Client: The target is a PDZ domain-containing protein from Burkholderia: VVPAATATRAAPAMHTAAAPVGTATATRTAARPPQHGDRLGLTMHPLTDDERRSTGLPVGMMVDAVRGPAARAGIEPGDVVLELNETLLESPADVPALEANGGDVIAVLIQRNHARRFVSVRVR

The starting binder is a nanobody: QLQLVESGGGLVQAGGSLRLSCTASGSVFYMGWFRQGPGKEREFVAVINTRGGSTYYVDSVKGRFTISRDNAKNTLYLQMNSLKSEDTAVYYCAADDGSGPEFDYWGKGTRVTVSS

In silico complex, binder last:
Amino acid sequence: VVPAATATRAAPAMHTAAAPVGTATATRTAARPPQHGDRLGLTMHPLTDDERRSTGLPVGMMVDAVRGPAARAGIEPGDVVLELNETLLESPADVPALEANGGDVIAVLIQRNHARRFVSVRVR
Amino acid sequence: QLQLVESGGGLVQAGGSLRLSCTASGSVFYMGWFRQGPGKEREFVAVINTRGGSTYYVDSVKGRFTISRDNAKNTLYLQMNSLKSEDTAVYYCAADDGSGPEFDYWGKGTRVTVSS
């Protein structure tokens, strides 16, 4: 039988249900070095379950704030960063190493409004 | 347009191994595996980009499953080791061609049953 019925869609399965992300207790005050994304100028957090549902993305880093090189390149809060230099981001902990090994220009893959684009961010 | 054809599902005992395959008929940007267990919502399993081979896995399968791709054959694999009963599901190959919404191409699925 042909694969007729499946107009189904990635979106539905990933994109359902539960509103809260568990206990939102002081999640934002977890102390941390303010160096996250210092060289690129990105402050990001891993997609929450709610964000995975609304964006349809299984993995990615939501941009909270932008400065410096990333801002000059046109990245904005609300963008979801998927890759740095063709490497999928799993967590904020991956970013320092990728920035250090990336050379003068880092290719950032973002999703904005369900569309993807590469953004070249010159860090030097 | 883009067609995805899975194979490799079957019945296997807990602790066993199975390898799934998925062939894409055209250019793809990301390929991945999702699964839907009985009575559950479809969930993400693993993804690979087609450019550098970077991968990402859901925590429940890390260390047990390996996603890989043969670029020349445009074929995606999922090697599943140390299978558990909770891995029982229909496994779907999905792809993203970079031009539209994320993962908007899907295979028909291949059933994996892990007997306890």

How does it sit on the target?

Consultant: The structures and every change in binding come from prediction, not measurement. Numbering runs sequentially along each chain, without an antibody scheme.

The binder's Tyr30, Asn49 and Arg51 converge on target Glu83. Binder Asp96 forms a salt bridge with target Arg116, and binder Lys62 forms another with target Glu90. Around these, the binder's Phe29 rests on target Leu109 and Phe118, its Phe44 and Phe103 on target Pro58, and its Ser54 on target Thr87 and Leu88.

Client: What happens in the first step, Gly100 to Ser in the binder's CDR3 loop?

Consultant: It is expected to hurt. Glycine only grazes target His114, and the serine variant cannot be placed reliably. That faint contact doesn't explain the loss, though the loop may need glycine's backbone freedom.

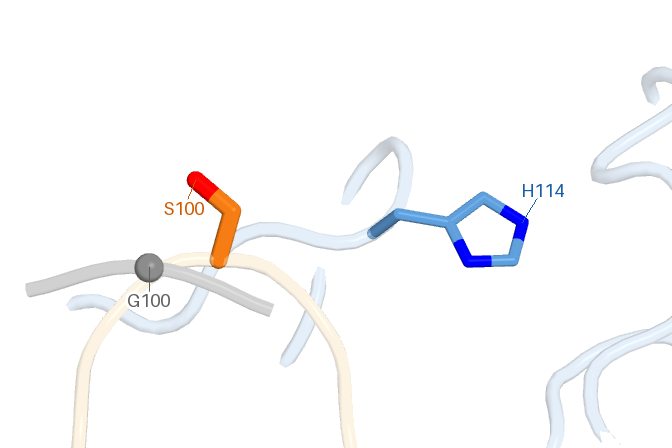
Gly100 to Ser near target His114, with the old residue gray, the new one orange and the target's residues blue. Each close-up shows one of several predicted models, with close polar atoms joined by dashes; the text follows the consensus of the predictions, so the two can differ.

Client: What about Tyr30 to Arg with Phe103 to Pro?

Consultant: The pair makes a far poorer predicted binder. Tyr30, in CDR1, hydrogen-bonds to target Glu83 and lies against target Leu88 and Arg116, while Phe103, in CDR3, covers target Pro58. The variant has no dependable pose. Losing both rings probably costs packing, but neither mutation can be blamed alone.

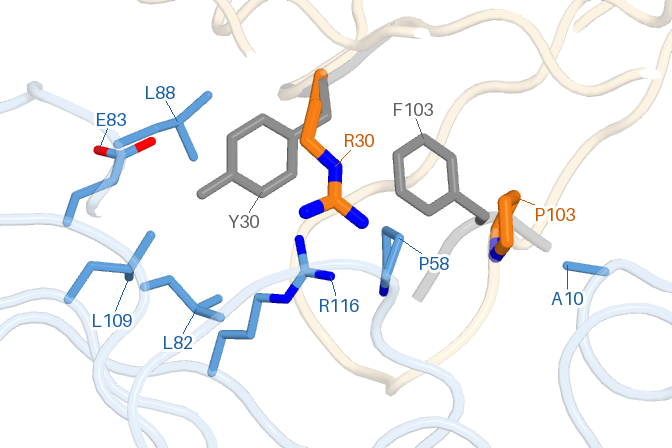
Tyr30 to Arg and Phe103 to Pro, overlaid on the earlier pose near target Pro58, Glu83, Leu88 and Arg116.

Client: And Arg51 to Ser with Asp96 to Arg?

Consultant: This is expected to be a much weaker binder. Arg51, in CDR2, pairs with target Glu83, and Asp96, in CDR3, with target Arg116. The new contacts are uncertain, but neither replacement can keep its salt bridge, and Arg96 might repel the target's arginine. This step doesn't separate those effects.

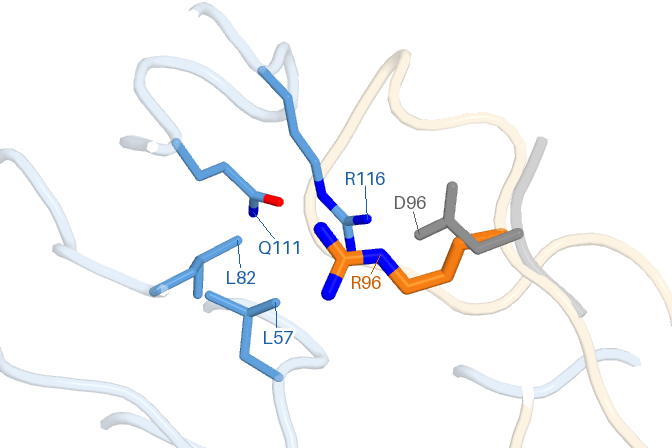
Asp96 to Arg, overlaid on the earlier pose near target Gln111 and Arg116.

Client: How does Tyr56 to His fare?

Consultant: It is a poorer predicted binder. Tyr56, at the end of CDR2, leans on target Val59 and Glu90. Histidine's smaller ring may cover that surface less well, although its placement is unresolved.

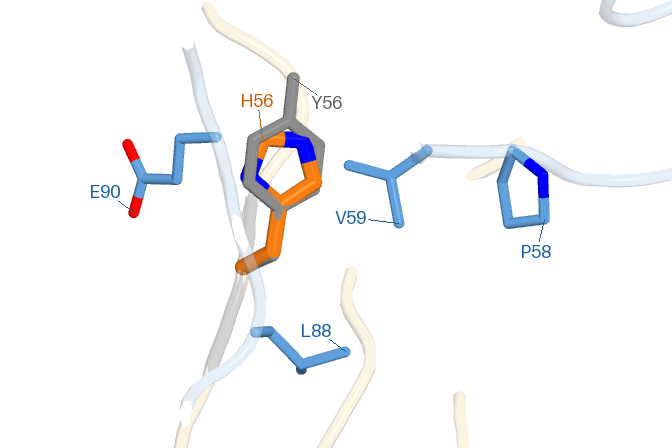
Tyr56 to His, overlaid on the earlier pose near target Val59, Leu88 and Glu90.

Client: What does Asn49 to Lys do in CDR2?

Consultant: It is expected to hurt badly. Asparagine hydrogen-bonds to target Glu83 and the backbone of target Glu86, whereas lysine yields no trustworthy arrangement. A positive charge looks attractive beside these acids, but lysine is probably too long to reproduce the short amide's bonds.

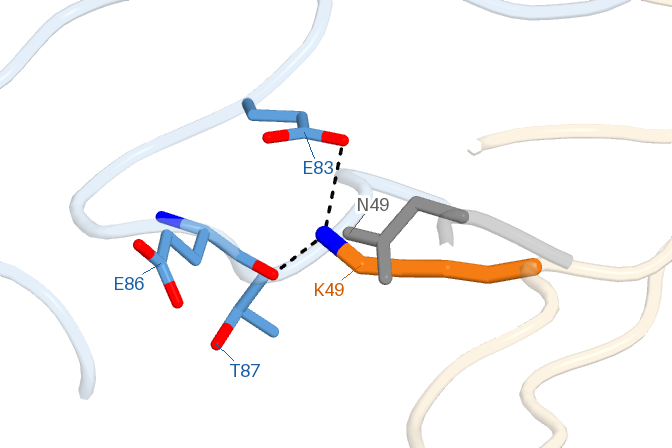
Asn49 to Lys beside target Glu83, Glu86 and Thr87.

Client: What about Val47 to Trp with Tyr56 to Arg, on either side of CDR2?

Consultant: Together they are expected to help, and both carry forward in the best design so far. Val47 only brushes target Leu88, while tryptophan lies against target Pro58, Val59 and Leu88. Arg56 gives up tyrosine's contact with target Val59, but hydrogen-bonds to the target's Leu88 backbone and forms salt bridges with its Glu90 and Asp94. A long cation plausibly suits that acidic patch.

The binder also shifts: its Tyr30 reaches target Leu82, its Phe29 leaves target Phe118, and its Asp59 approaches the like charge of target Glu90. This step alone cannot divide the credit.

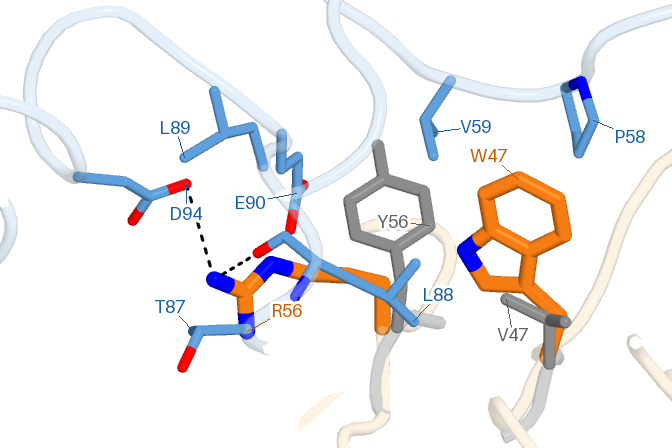
Val47 to Trp and Tyr56 to Arg among target Pro58, Val59, Leu88, Glu90 and Asp94.

Client: On that design, what does Trp47 to Arg do?

Consultant: It gives a far poorer predicted binder. Tryptophan sits on the target's nonpolar Pro58, Val59 and Leu88, and with arginine no convincing pose emerges. Burying a charge against that patch is probably costly.

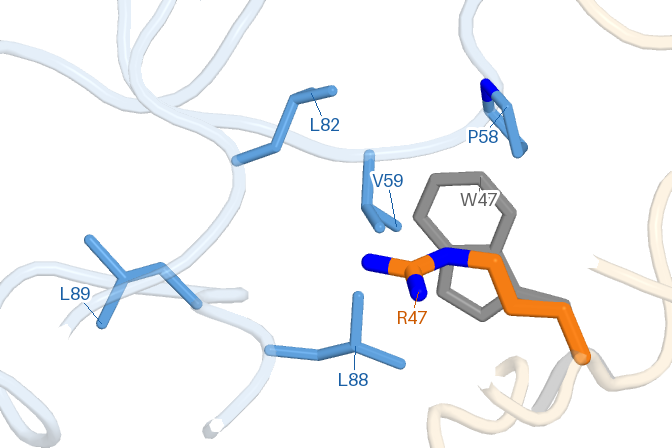
Trp47 to Arg, overlaid on the earlier pose near target Pro58, Val59 and Leu88.

Client: And Arg51 to Leu?

Consultant: That is expected to hurt greatly. Arginine's salt bridge with target Glu83 is impossible for leucine, and the variant's position becomes uncertain. A nonpolar side chain seems ill suited to this acidic spot.

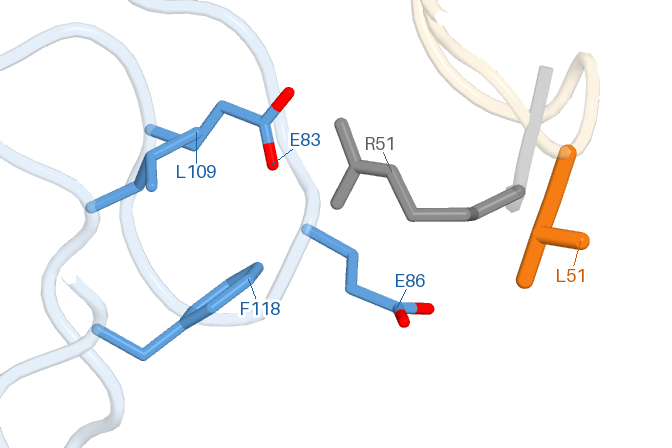
Arg51 to Leu, overlaid on the earlier pose near target Glu83, Glu86, Leu109 and Phe118.

Client: How about Asp96 to Leu?

Consultant: The result is expected to be a much weaker binder. Aspartate pairs with target Arg116, while leucine, roughly similar in shape but uncharged, leaves the binder without a clear placement. Since this mutation comes alone, it is more direct evidence that the salt bridge matters.

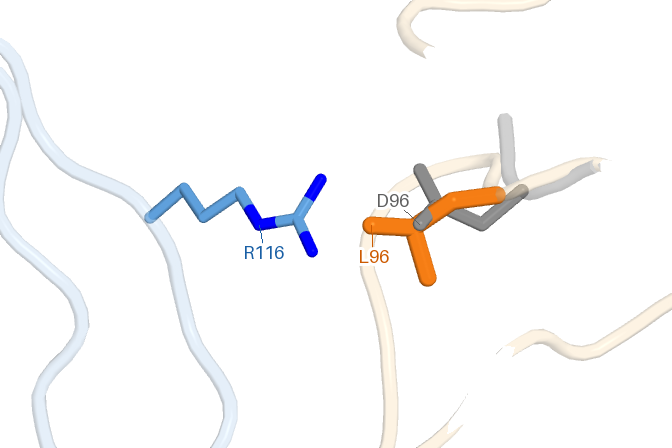
Asp96 to Leu, overlaid on the earlier pose beside target Arg116.

Client: What comes of Glu102 to Ser in CDR3?

Consultant: It is a better predicted binder, so Ser102 joins Trp47 and Arg56 in the best design so far. Glutamate lies along target Gly56, Leu57 and Gln111, hydrogen-bonding to the last. Serine keeps the Gly56 contact and that bond, and adds a hydrogen bond to target Arg116 as the pose adjusts. A small polar residue may let the loop settle more snugly.

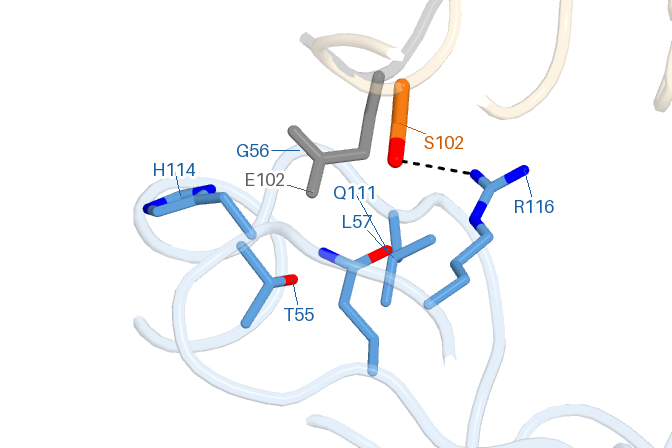
Glu102 to Ser among target Gly56, Leu57, Gln111 and Arg116.

Client: From there, what about Arg51 to Tyr?

Consultant: It is expected to hurt. Tyrosine rests against target Glu86, but the salt bridge to target Glu83 is gone. The ring's packing apparently cannot repay the lost charge pair.

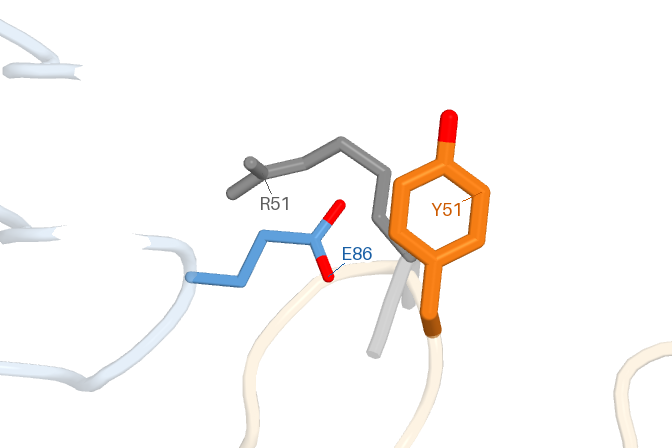
Arg51 to Tyr beside target Glu86, with the old binder overlaid on the new pose.

Client: And Arg51 to Asn?

Consultant: This is a poorer predicted binder too. Asparagine loses the bridge to target Glu83 and hardly reaches target Glu86. The binder moves, so its Phe44 leaves target Val59, and its Asn49 trades the hydrogen bond with target Glu83 for contact with target Leu88. Polarity alone seems insufficient at position 51, which probably needs both reach and positive charge.

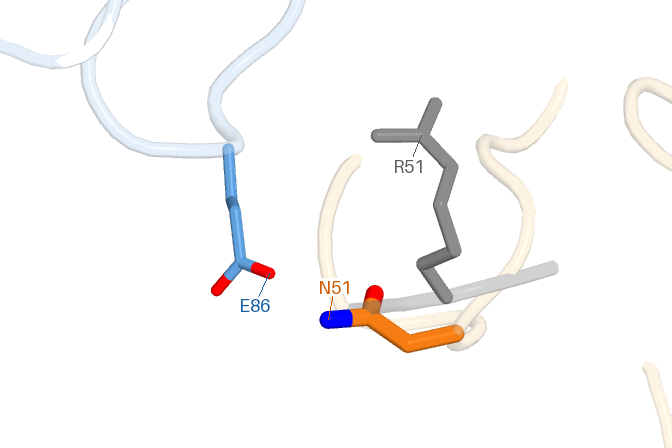
Arg51 to Asn beside target Glu86, with the old binder overlaid on the new pose.

Client: What happens with Phe29 to Leu plus Arg56 to Ser?

Consultant: That variant is expected to be a weaker binder. Phe29, in CDR1, now touches target Leu109 and Arg116, and leucine keeps only the latter. Ser56 hydrogen-bonds to target Glu90, but lacks arginine's salt bridges and its bond to the target's Leu88 backbone.

In the shifted pose, binder Tyr30 swaps target Leu82 and Arg116 for Leu109, binder Phe44 leaves target Val59, and binder Gly100 gains a backbone hydrogen bond to target Arg116. Either smaller side chain could account for the decline.

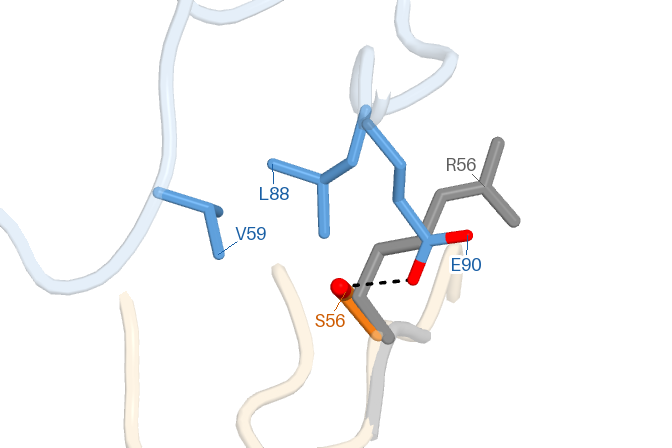
Arg56 to Ser near target Val59, Leu88 and Glu90, with the old binder overlaid on the new pose.

Client: What about Phe29 to Arg?

Consultant: It is expected to hurt severely. The ring's contacts with target Leu109 and Arg116 give way to an unresolved interface. Arginine would bring a positive charge beside a nonpolar residue and another cation, a likely mismatch with both.

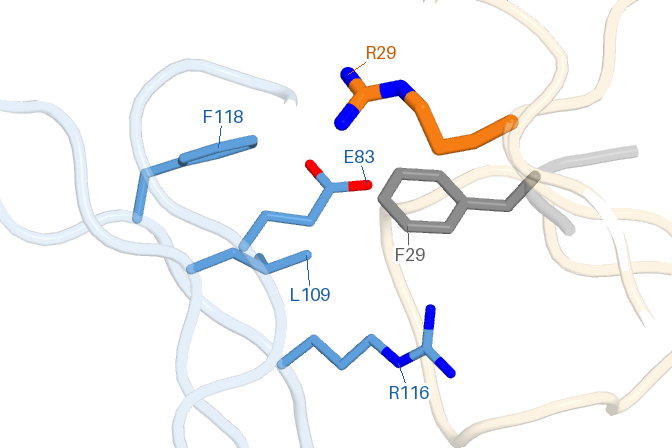
Phe29 to Arg near target Glu83, Leu109, Arg116 and Phe118.

Client: How do Trp47 to Phe and Thr55 to Val fare together?

Consultant: Predicted binding is about the same, so neither is kept. Despite a shift in pose, phenylalanine covers target Pro58, Val59 and Leu88 as tryptophan does. At binder position 55, in CDR2, both threonine and valine merely skim target Leu88. Both swaps look tolerated, though opposing effects could cancel.

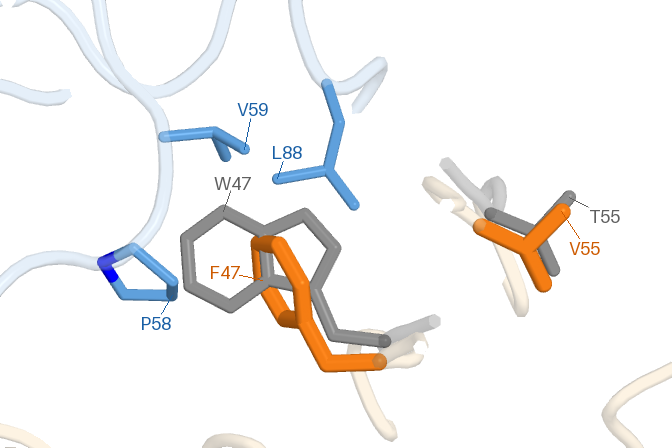
Trp47 to Phe and Thr55 to Val near target Pro58, Val59 and Leu88.

Client: And Trp47 to Val?

Consultant: It is expected to be a stronger binder and becomes the best design so far. Valine, the starting residue, only brushes target Val59 and Leu88, where tryptophan presses on both and on target Pro58. Meanwhile binder Arg51 gains a salt bridge with target Glu86, and binder Arg56 loses its bridge with target Glu90.

These contacts don't clearly explain the gain, though less bulk may ease the fit. The result suggests that Arg56 drives the earlier paired improvement, with the caveat that Ser102 is now present too.

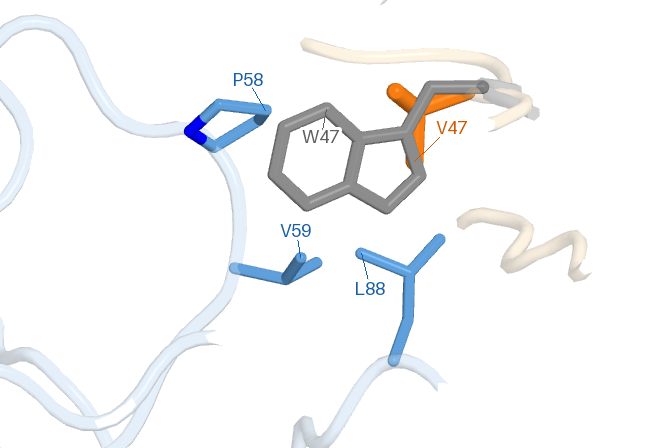
Trp47 to Val beside target Pro58, Val59 and Leu88.

Client: Which design is best overall?

Consultant: The one from that last step: QLQLVESGGGLVQAGGSLRLSCTASGSVFYMGWFRQGPGKEREFVAVINTRGGSTRYVDSVKGRFTISRDNAKNTLYLQMNSLKSEDTAVYYCAADDGSGPSFDYWGKGTRVTVSS

It differs from the start only by Tyr56 to Arg and Glu102 to Ser, yet it is a far better predicted binder, with a confidently modelled interface.

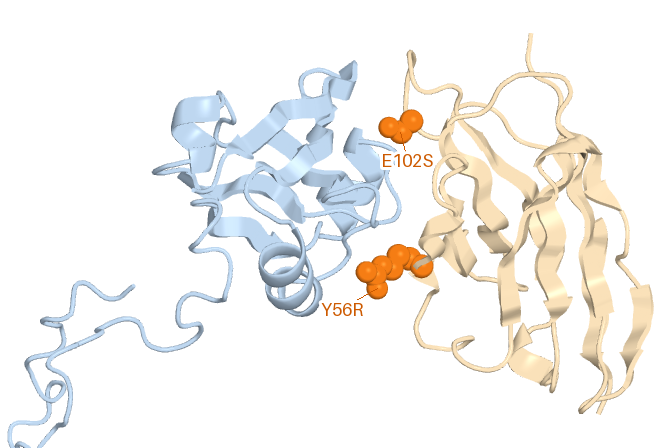
The final complex, with the target pale blue, the binder pale orange and the side chains that differ from the start as orange spheres.

Client: So what does this target want from a binder?

Consultant: The predictions favor matched charges with the reach to pair: binder Arg51 for target Glu83 and Glu86, binder Arg56 for target Asp94 and the nearby Leu88 backbone, and binder Asp96 for target Arg116. They favor compact hydrogen-bonding residues too, with binder Asn49 at target Glu83 and binder Ser102 at target Gln111 and Arg116.

The binder's rings supply much of the modelled packing: Phe29 on target Leu109, Tyr30 on target Glu83 and Leu88, and Phe34, Phe44 and Phe103 around target Pro58. Of these, only Phe29 is varied alone. At binder position 47, a small nonpolar valine is preferred to tryptophan, even though it touches less of the target.

In the binder, the predictions argue against arginine at 29 or 47, lysine at 49, serine in place of Gly100, and giving up the charge at 51 or 96.